The target is the UPF0235 protein Metlim_0128, from Methanomicrobiaceae.

Target sequence: MNLEDAVFKSGTGITITLDVSPGSKKTQFPSGYNEWRKAILCRISAPPVDGKANKEIERAVSDFFSIPKRNVSIISGQTSSLKRVLIEGIEPDRAVELLKSSINK

Starting minibinder: NNGGGDDDEEERRRVIRAYILHYIGRLRDYLRYARRLIRRAARRSRGALIRLLRSEAYRQFLRQFRNTVRKLIQYIRDNL

Predicted starting complex, target first:
């Protein structure tokens, strides 16, 4: 598992690559890693309608990293299951550490 | 309640369409990526193409594609 392949330094923070599955019973971020897509798995309960899924993704990522929601934004893939998310205020190494700890449980 | 019924049915149709489009979009993304990999390997050599088609990466693609097709079909059966 090479989680570093999904986490990139960007300005004062990072971008991460997500593989998003809508319509789950409960939201789970992170929920695993897709080696083929080089993307962190994210399950969300919201349907993929009117940006509801995108808003839920931003909240789940914000909650996991303890970063204010306004510092979390989807910068690419708004209509795709493969998304890039900008997170300001965290370093790549810290983000990778948190993600590995959560996924390996 | 009467107006609520019409709004609920419209929302249900929007949700169904959105999920179908989501699954179709995933299938298109998988095919685009696989096409790129296959073309790149074929340009290098017949041997490189054969190695790709026998690789774990290609098996993962096939599983993910098949699973997505299955989910789409099941969703259609359950909701349409």
């Amino acid at each position: 598992m090479n989680l570093e392949d999904a986490v990139f330094k960007s300005g004062t923070g990072i971008t991460i690559t997500l593989d998003v599955s809508p319509g789950s019973k409960k939201t789970q971020f992170p929920s695993g890693y897709n080696e083929w897509r080089k993307a962190i798995l994210c399950r969300i309960s919201a349907p993929p309608v009117d940006g509801k899924a995108n808003k839920e993704i931003e909240r789940a990522v914000s909650d996991f990293f303890s970063i204010p929601k306004r510092n979390v934004s989807i910068i690419s893939g708004q209509t795709s299951s493969l998304k890039r998310v900008l997170i300001e205020g965290i370093e790549p190494d810290r983000a990778v550490e948190l993600l590995k700890s959560s996924i390996n449980k | 309640n009467n107006g609520g019924g019409d709004d609920d049915e419209e929302e249900r149709r929007r949700v169904i369409r959105a999920y179908i489009l989501h699954y179709i979009g995933r299938l298109r993304d998988y095919l685009r990526y696989a096409r790129r990999l296959i073309r790149r390997a074929a340009r290098r050599s017949r041997g490189a193409l054969i190695r790709l088609l026998r690789s774990e990466a290609y098996r993962q693609f096939l599983r993910q594609f098949r699973n997505t097709v299955r989910k789409l079909i099941q969703y259609i059966r359950d909701n349409l």

Every structure described here, and every gain, loss or lack of change, is a computed prediction rather than a measurement.

## R26I/F61I

The double mutation R26I/F61I is expected to hurt, so the starting sequence remains the working design. In the binder's first helix, Arg26 forms a salt bridge with target Asp19 and hydrogen bonds with Ser81 and the Val20 backbone. Isoleucine only rests against Ser81. In the third helix, Ile61 still touches target Trp36, as Phe61 does. Either mutation could be responsible.

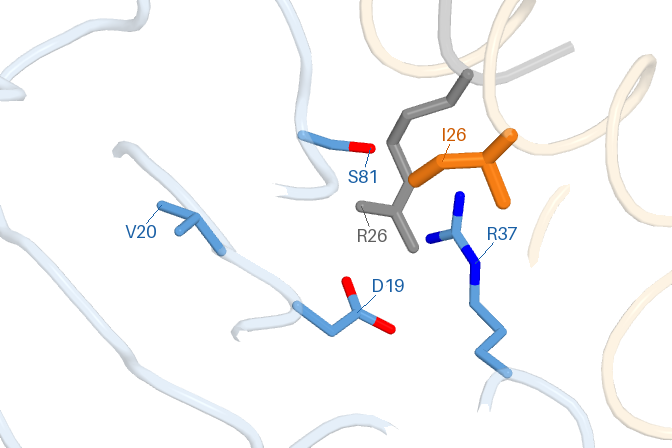
R26I, with the old side chain in gray, the new one in orange, and target Asp19, Val20, Arg37 and Ser81 in blue. These views use one predicted model apiece and draw its polar contacts as dashes; the description keeps to bonds found in a majority of the models.

## R26F

R26F is expected to hurt badly. Phenylalanine cannot reproduce arginine's salt bridge to target Asp19 or its side-chain hydrogen bonds. That is a plausible cause, but the mutant has no reliable modelled placement from which to read new contacts.

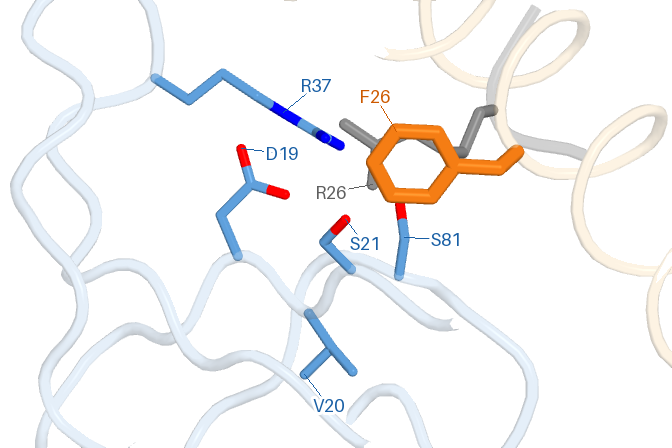
R26F with target Asp19, Val20, Ser21, Arg37 and Ser81.

## Y30D

Y30D is expected to help, and it enters the working design. Tyr30, in the first helix, lies against target Trp36 and Arg37, whereas aspartate forms a salt bridge with Arg37, which loses its bridge to binder Asp29. Binder Tyr33, Ala57 and Tyr58 also settle against target Arg37, Glu35 and Trp36, respectively, so the benefit may reflect both charge pairing and a closer fit nearby.

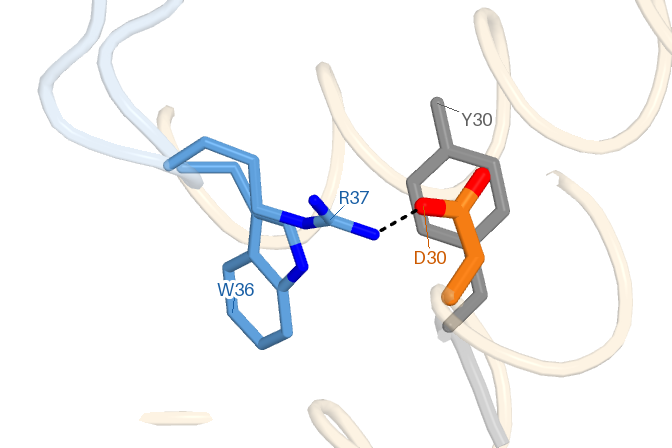
Y30D beside target Trp36 and Arg37.

## F61L

With F61L, the change is expected to hurt considerably. Leucine still reaches target Trp36, but the packing just gained by binder Tyr33, Ala57 and Tyr58 disappears. The larger, flat phenylalanine ring may hold this region in position.

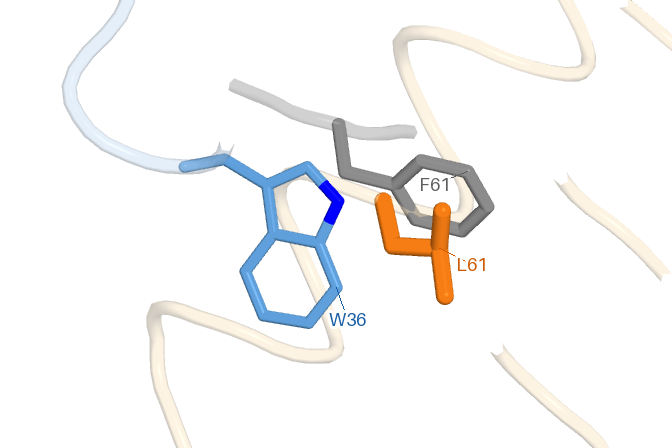
F61L next to target Trp36.

## R26K

R26K is expected to make little difference and is not kept. Lysine preserves the salt bridge to target Asp19 while giving up the hydrogen bond to Ser81, suggesting that the charge pair matters more than arginine's exact shape.

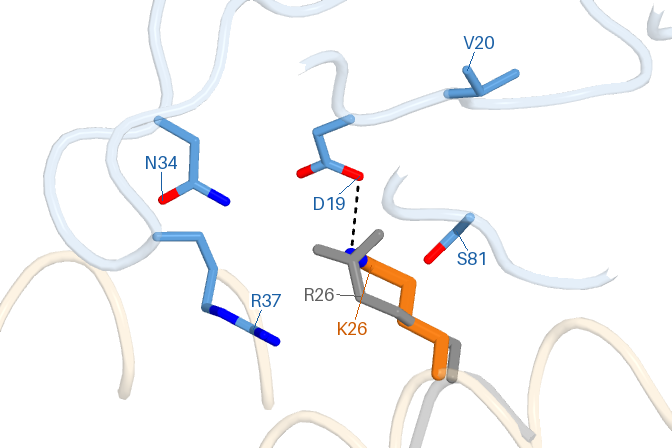
R26K among target Asp19, Val20, Asn34, Arg37 and Ser81.

## Y19M/Y33L

Together, the first-helix mutations Y19M/Y33L are expected to help, and both carry forward. Met19 keeps tyrosine's contacts with target Pro22, Gly23 and Pro48, while binder Val15 takes over at Pro47. Leu33 stays on target Trp36 but leaves Arg37, and binder Glu11 regains a salt bridge with target Lys52. Slimmer hydrophobic side chains may fit these surfaces better, though this mutant cannot separate their contributions.

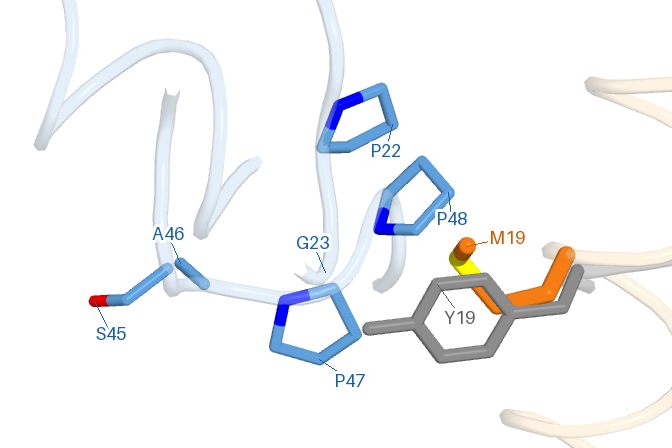
Y19M with target Pro22, Gly23, Pro47 and Pro48.

## E11D

No real change is expected from E11D, so Glu11 stays. The shorter aspartate loses the salt bridge to target Lys52 and finds no lasting partner, which suggests that this bridge contributes little.

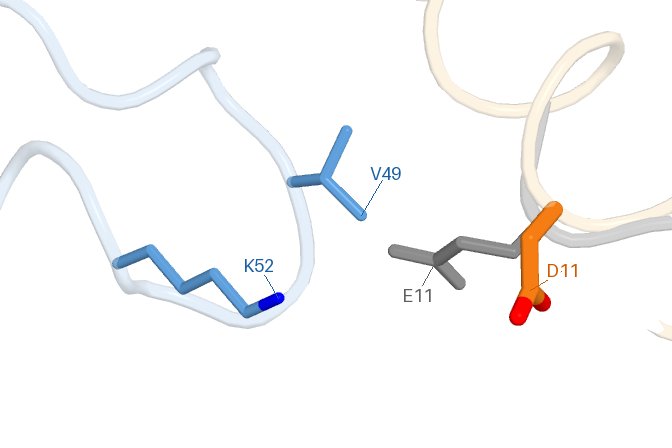
E11D with target Val49 and Lys52.

## V15W/D30W

V15W/D30W is expected to hurt severely. In the working design, Val15 touches target Pro47 and Asp30 pairs with target Arg37. Tryptophans add bulk at both sites and remove that charge pair, but the mutant's position on the target is too uncertain to tell which matters.

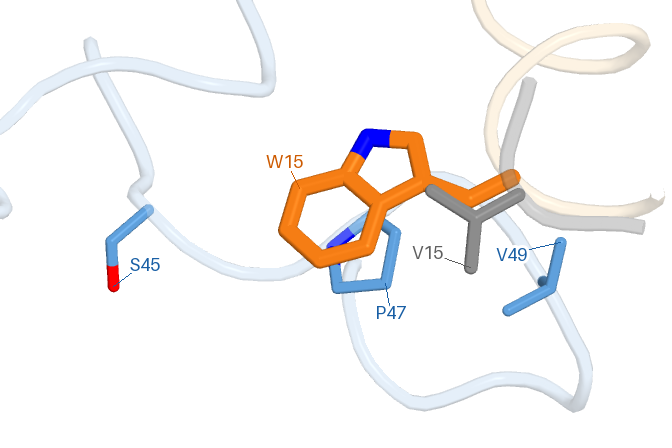
V15W with target Ser45, Pro47 and Val49.

## R26D/D30Q

The expected effect of R26D/D30Q is neutral, and neither mutation is adopted. Gln30 only grazes target Arg37, but Asp26 takes over the salt bridge and hydrogen bonds to target Ser81. This may offset placing a negative charge near target Asp19, formerly Arg26's partner.

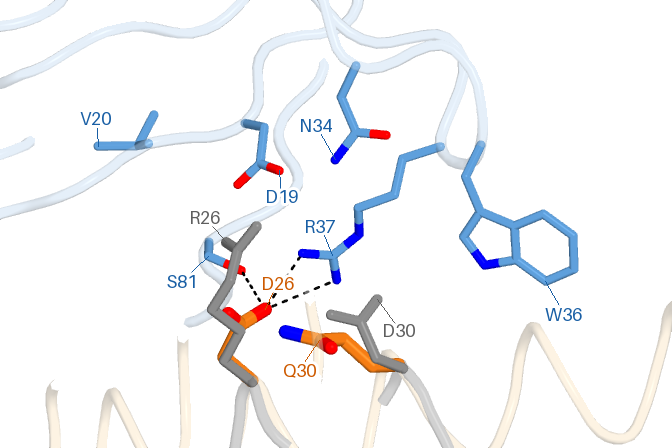
R26D/D30Q with target Asp19, Trp36, Arg37 and Ser81.

## L33A/A57R

L33A/A57R is expected to neither help nor hurt, leaving the working design unchanged. Ala33 still touches target Trp36. In the third helix, Arg57 also keeps Trp36 but trades target Glu35 for the like-charged Lys38. New contacts with Trp36 from binder Asp30 and Gln64 may compensate for that repulsion and for Tyr58 slipping off the ring.

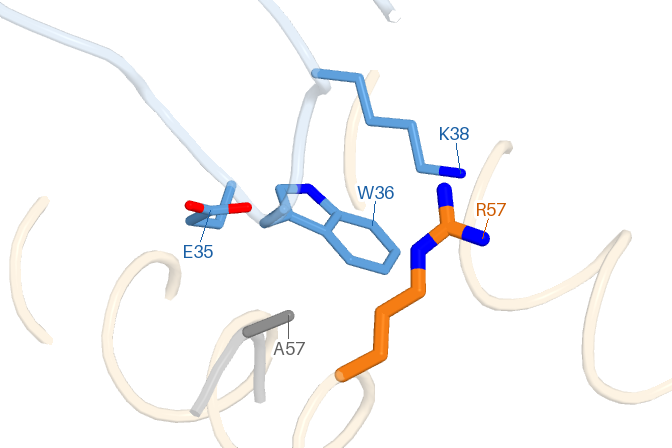
A57R near target Glu35, Trp36 and Lys38.

## R26W/A34M

The pair R26W/A34M is expected to hurt. Trp26 lies against target Arg37 and Ser81 but replaces the Asp19 salt bridge with a hydrogen bond. Met34 touches target Trp36, as alanine does, while binder Tyr58 loses that contact. The lost charge pair or crowding around Trp36 could be to blame.

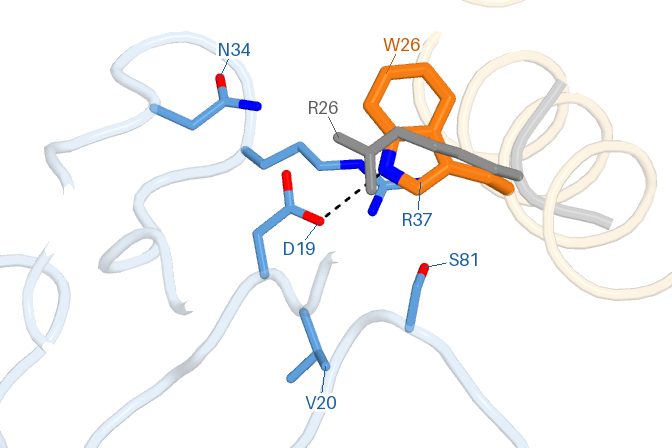
R26W with target Asp19, Arg37 and Ser81.

## A57S/F61I

A57S/F61I is expected to hurt a great deal. The more polar Ser57 gives up alanine's contacts with target Glu35 and Trp36. Ile61 remains on Trp36, but binder Ala34, Leu37 and Tyr58 come away from it. This echoes F61L, although serine may share the blame.

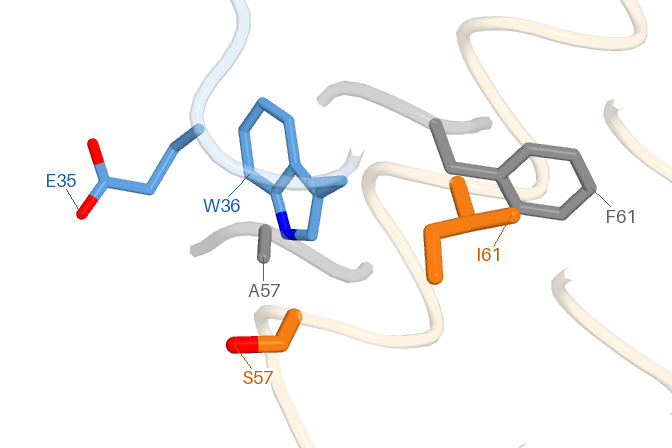
A57S/F61I beside target Glu35 and Trp36.

## D29L/Q64N

D29L/Q64N is expected to help and becomes part of the working design. Asp29, in the first helix, only skims target Arg37 and Ser80, whereas leucine nestles against Arg37 and Leu82. In the third helix, Asn64 loses glutamine's hydrogen bond to target Asn34. Binder Arg26 also gains a backbone hydrogen bond with Arg37. The new hydrophobic packing is a plausible explanation, but neither mutation is tested alone.

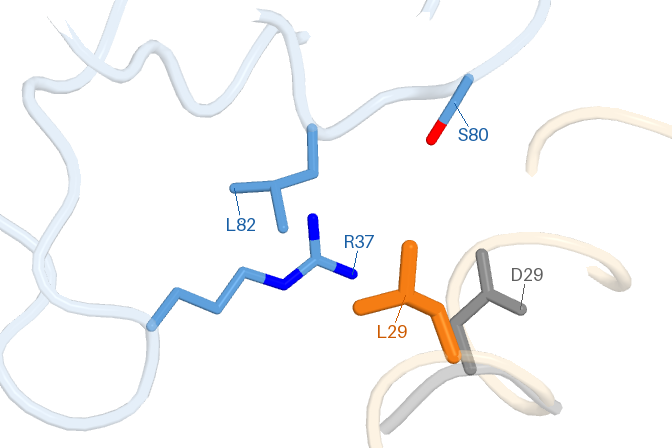
D29L with target Arg37, Ser80 and Leu82.

## L33Y

Restoring tyrosine with L33Y is expected to hurt sharply. Both side chains touch target Trp36 and Arg37 in this background, but with tyrosine, Arg37 loses its salt bridge to binder Asp30 and its backbone hydrogen bond with Arg26. The bigger ring may push Arg37 away from its partners.

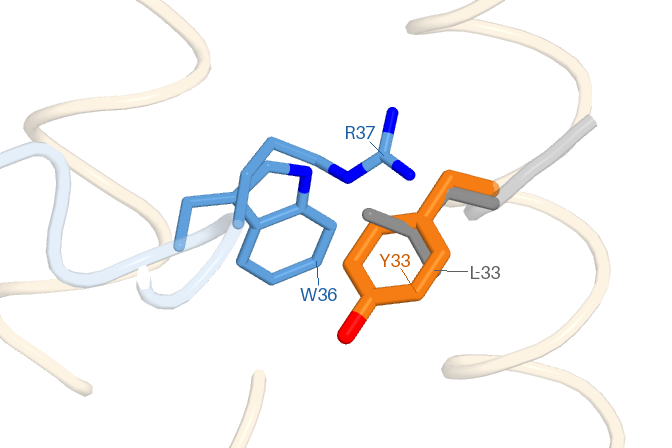
L33Y against target Trp36 and Arg37.

## L37V

Shortening a first-helix side chain with L37V is expected to hurt. Valine still meets target Trp36, though the backbone hydrogen bond between binder Arg26 and target Arg37 is lost. Leucine's longer reach may seat this target loop better.

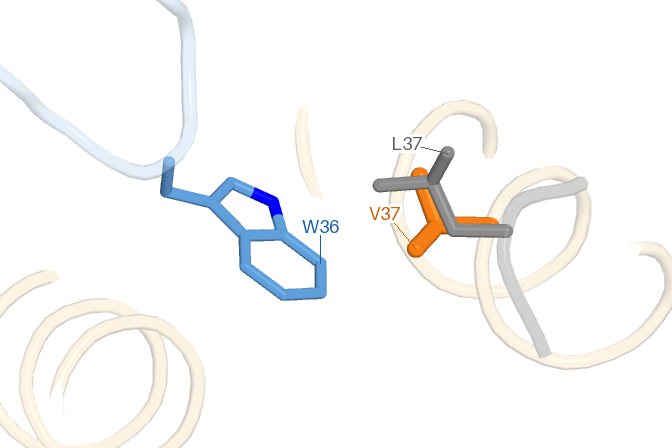
L37V beside target Trp36.

## Y58F

Y58F is expected to leave things much as they are and is not retained. Either ring lies against target Trp36 from the third helix, so the hydroxyl appears dispensable.

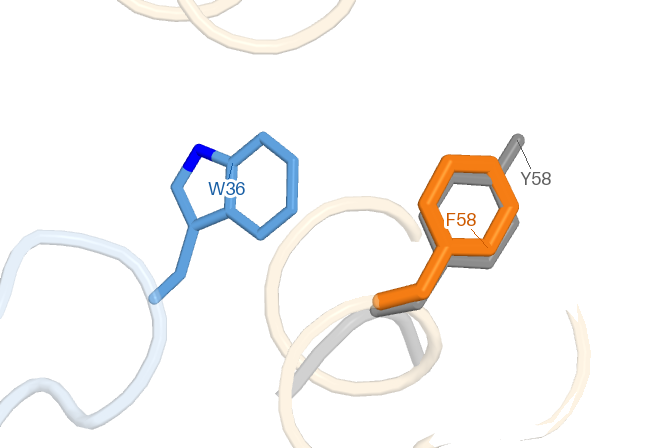
Y58F next to target Trp36.

## H22S/Y58F

The combination H22S/Y58F is expected to hurt. Since Y58F alone is neutral, the first-helix mutation is the likely cause. His22 leans on target Pro22, which the small serine scarcely reaches. Binder Gln60 also loses its hydrogen bond to the backbone of target Trp36.

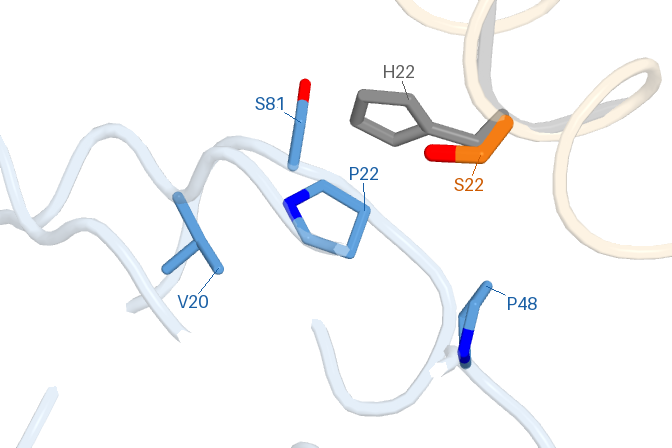
H22S with target Val20, Pro22, Pro48 and Ser81.

## A42L/N64D

A42L/N64D is expected to hurt greatly. Position 42, in the first helix, has no lasting target contact with either side chain. Asp64 hydrogen bonds to target Asn34, which Asn64 only brushes, while binder Gln60 loses its bond to the target's Trp36 backbone. These contacts do not explain so large an effect.

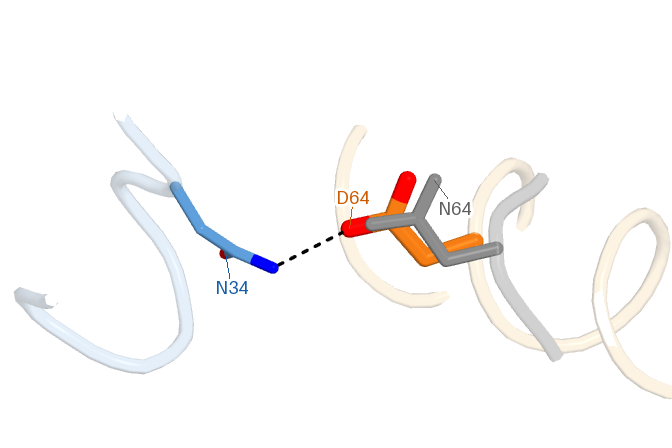
N64D near target Asn34.

## What the predictions favor

The best design overall carries Y19M/D29L/Y30D/Y33L/Q64N, which together are expected to help greatly relative to the start.

Final sequence: NNGGGDDDEEERRRVIRAMILHYIGRLRLDLRLARRLIRRAARRSRGALIRLLRSEAYRQFLRNFRNTVRKLIQYIRDNL

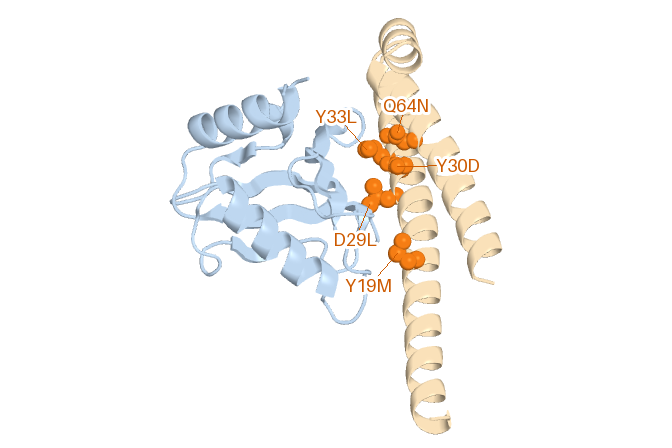
The final complex, with the target in pale blue, the binder in pale orange and side chains that differ from the start as orange spheres.

The predictions favor a fitted hydrophobic cradle for target Trp36, built from binder Leu33, Ala34, Leu37, Ala57, Tyr58 and Phe61, with Gln60 hydrogen bonding to the loop's backbone. Shape matters here: phenylalanine is preferred to leucine at 61, leucine to valine at 37, and leucine to tyrosine at 33, while 58 accepts tyrosine or phenylalanine.

Around target Asp19 and Arg37, they favor charged partners. Arginine or lysine at binder position 26 pairs with Asp19, and an aspartate at 30, or alternatively at 26, pairs with Arg37. Beside them, Leu29 covers target Arg37 and Leu82. The target's proline-rich patch of Pro22, Pro47 and Pro48 is met by binder Val15, Ala18, Met19 and His22, while Glu11's salt bridge appears optional.

The predictions argue against large hydrophobic residues at binder position 26, a small serine at 22, and changes that keep their own contact with target Trp36 while loosening those of their neighbors.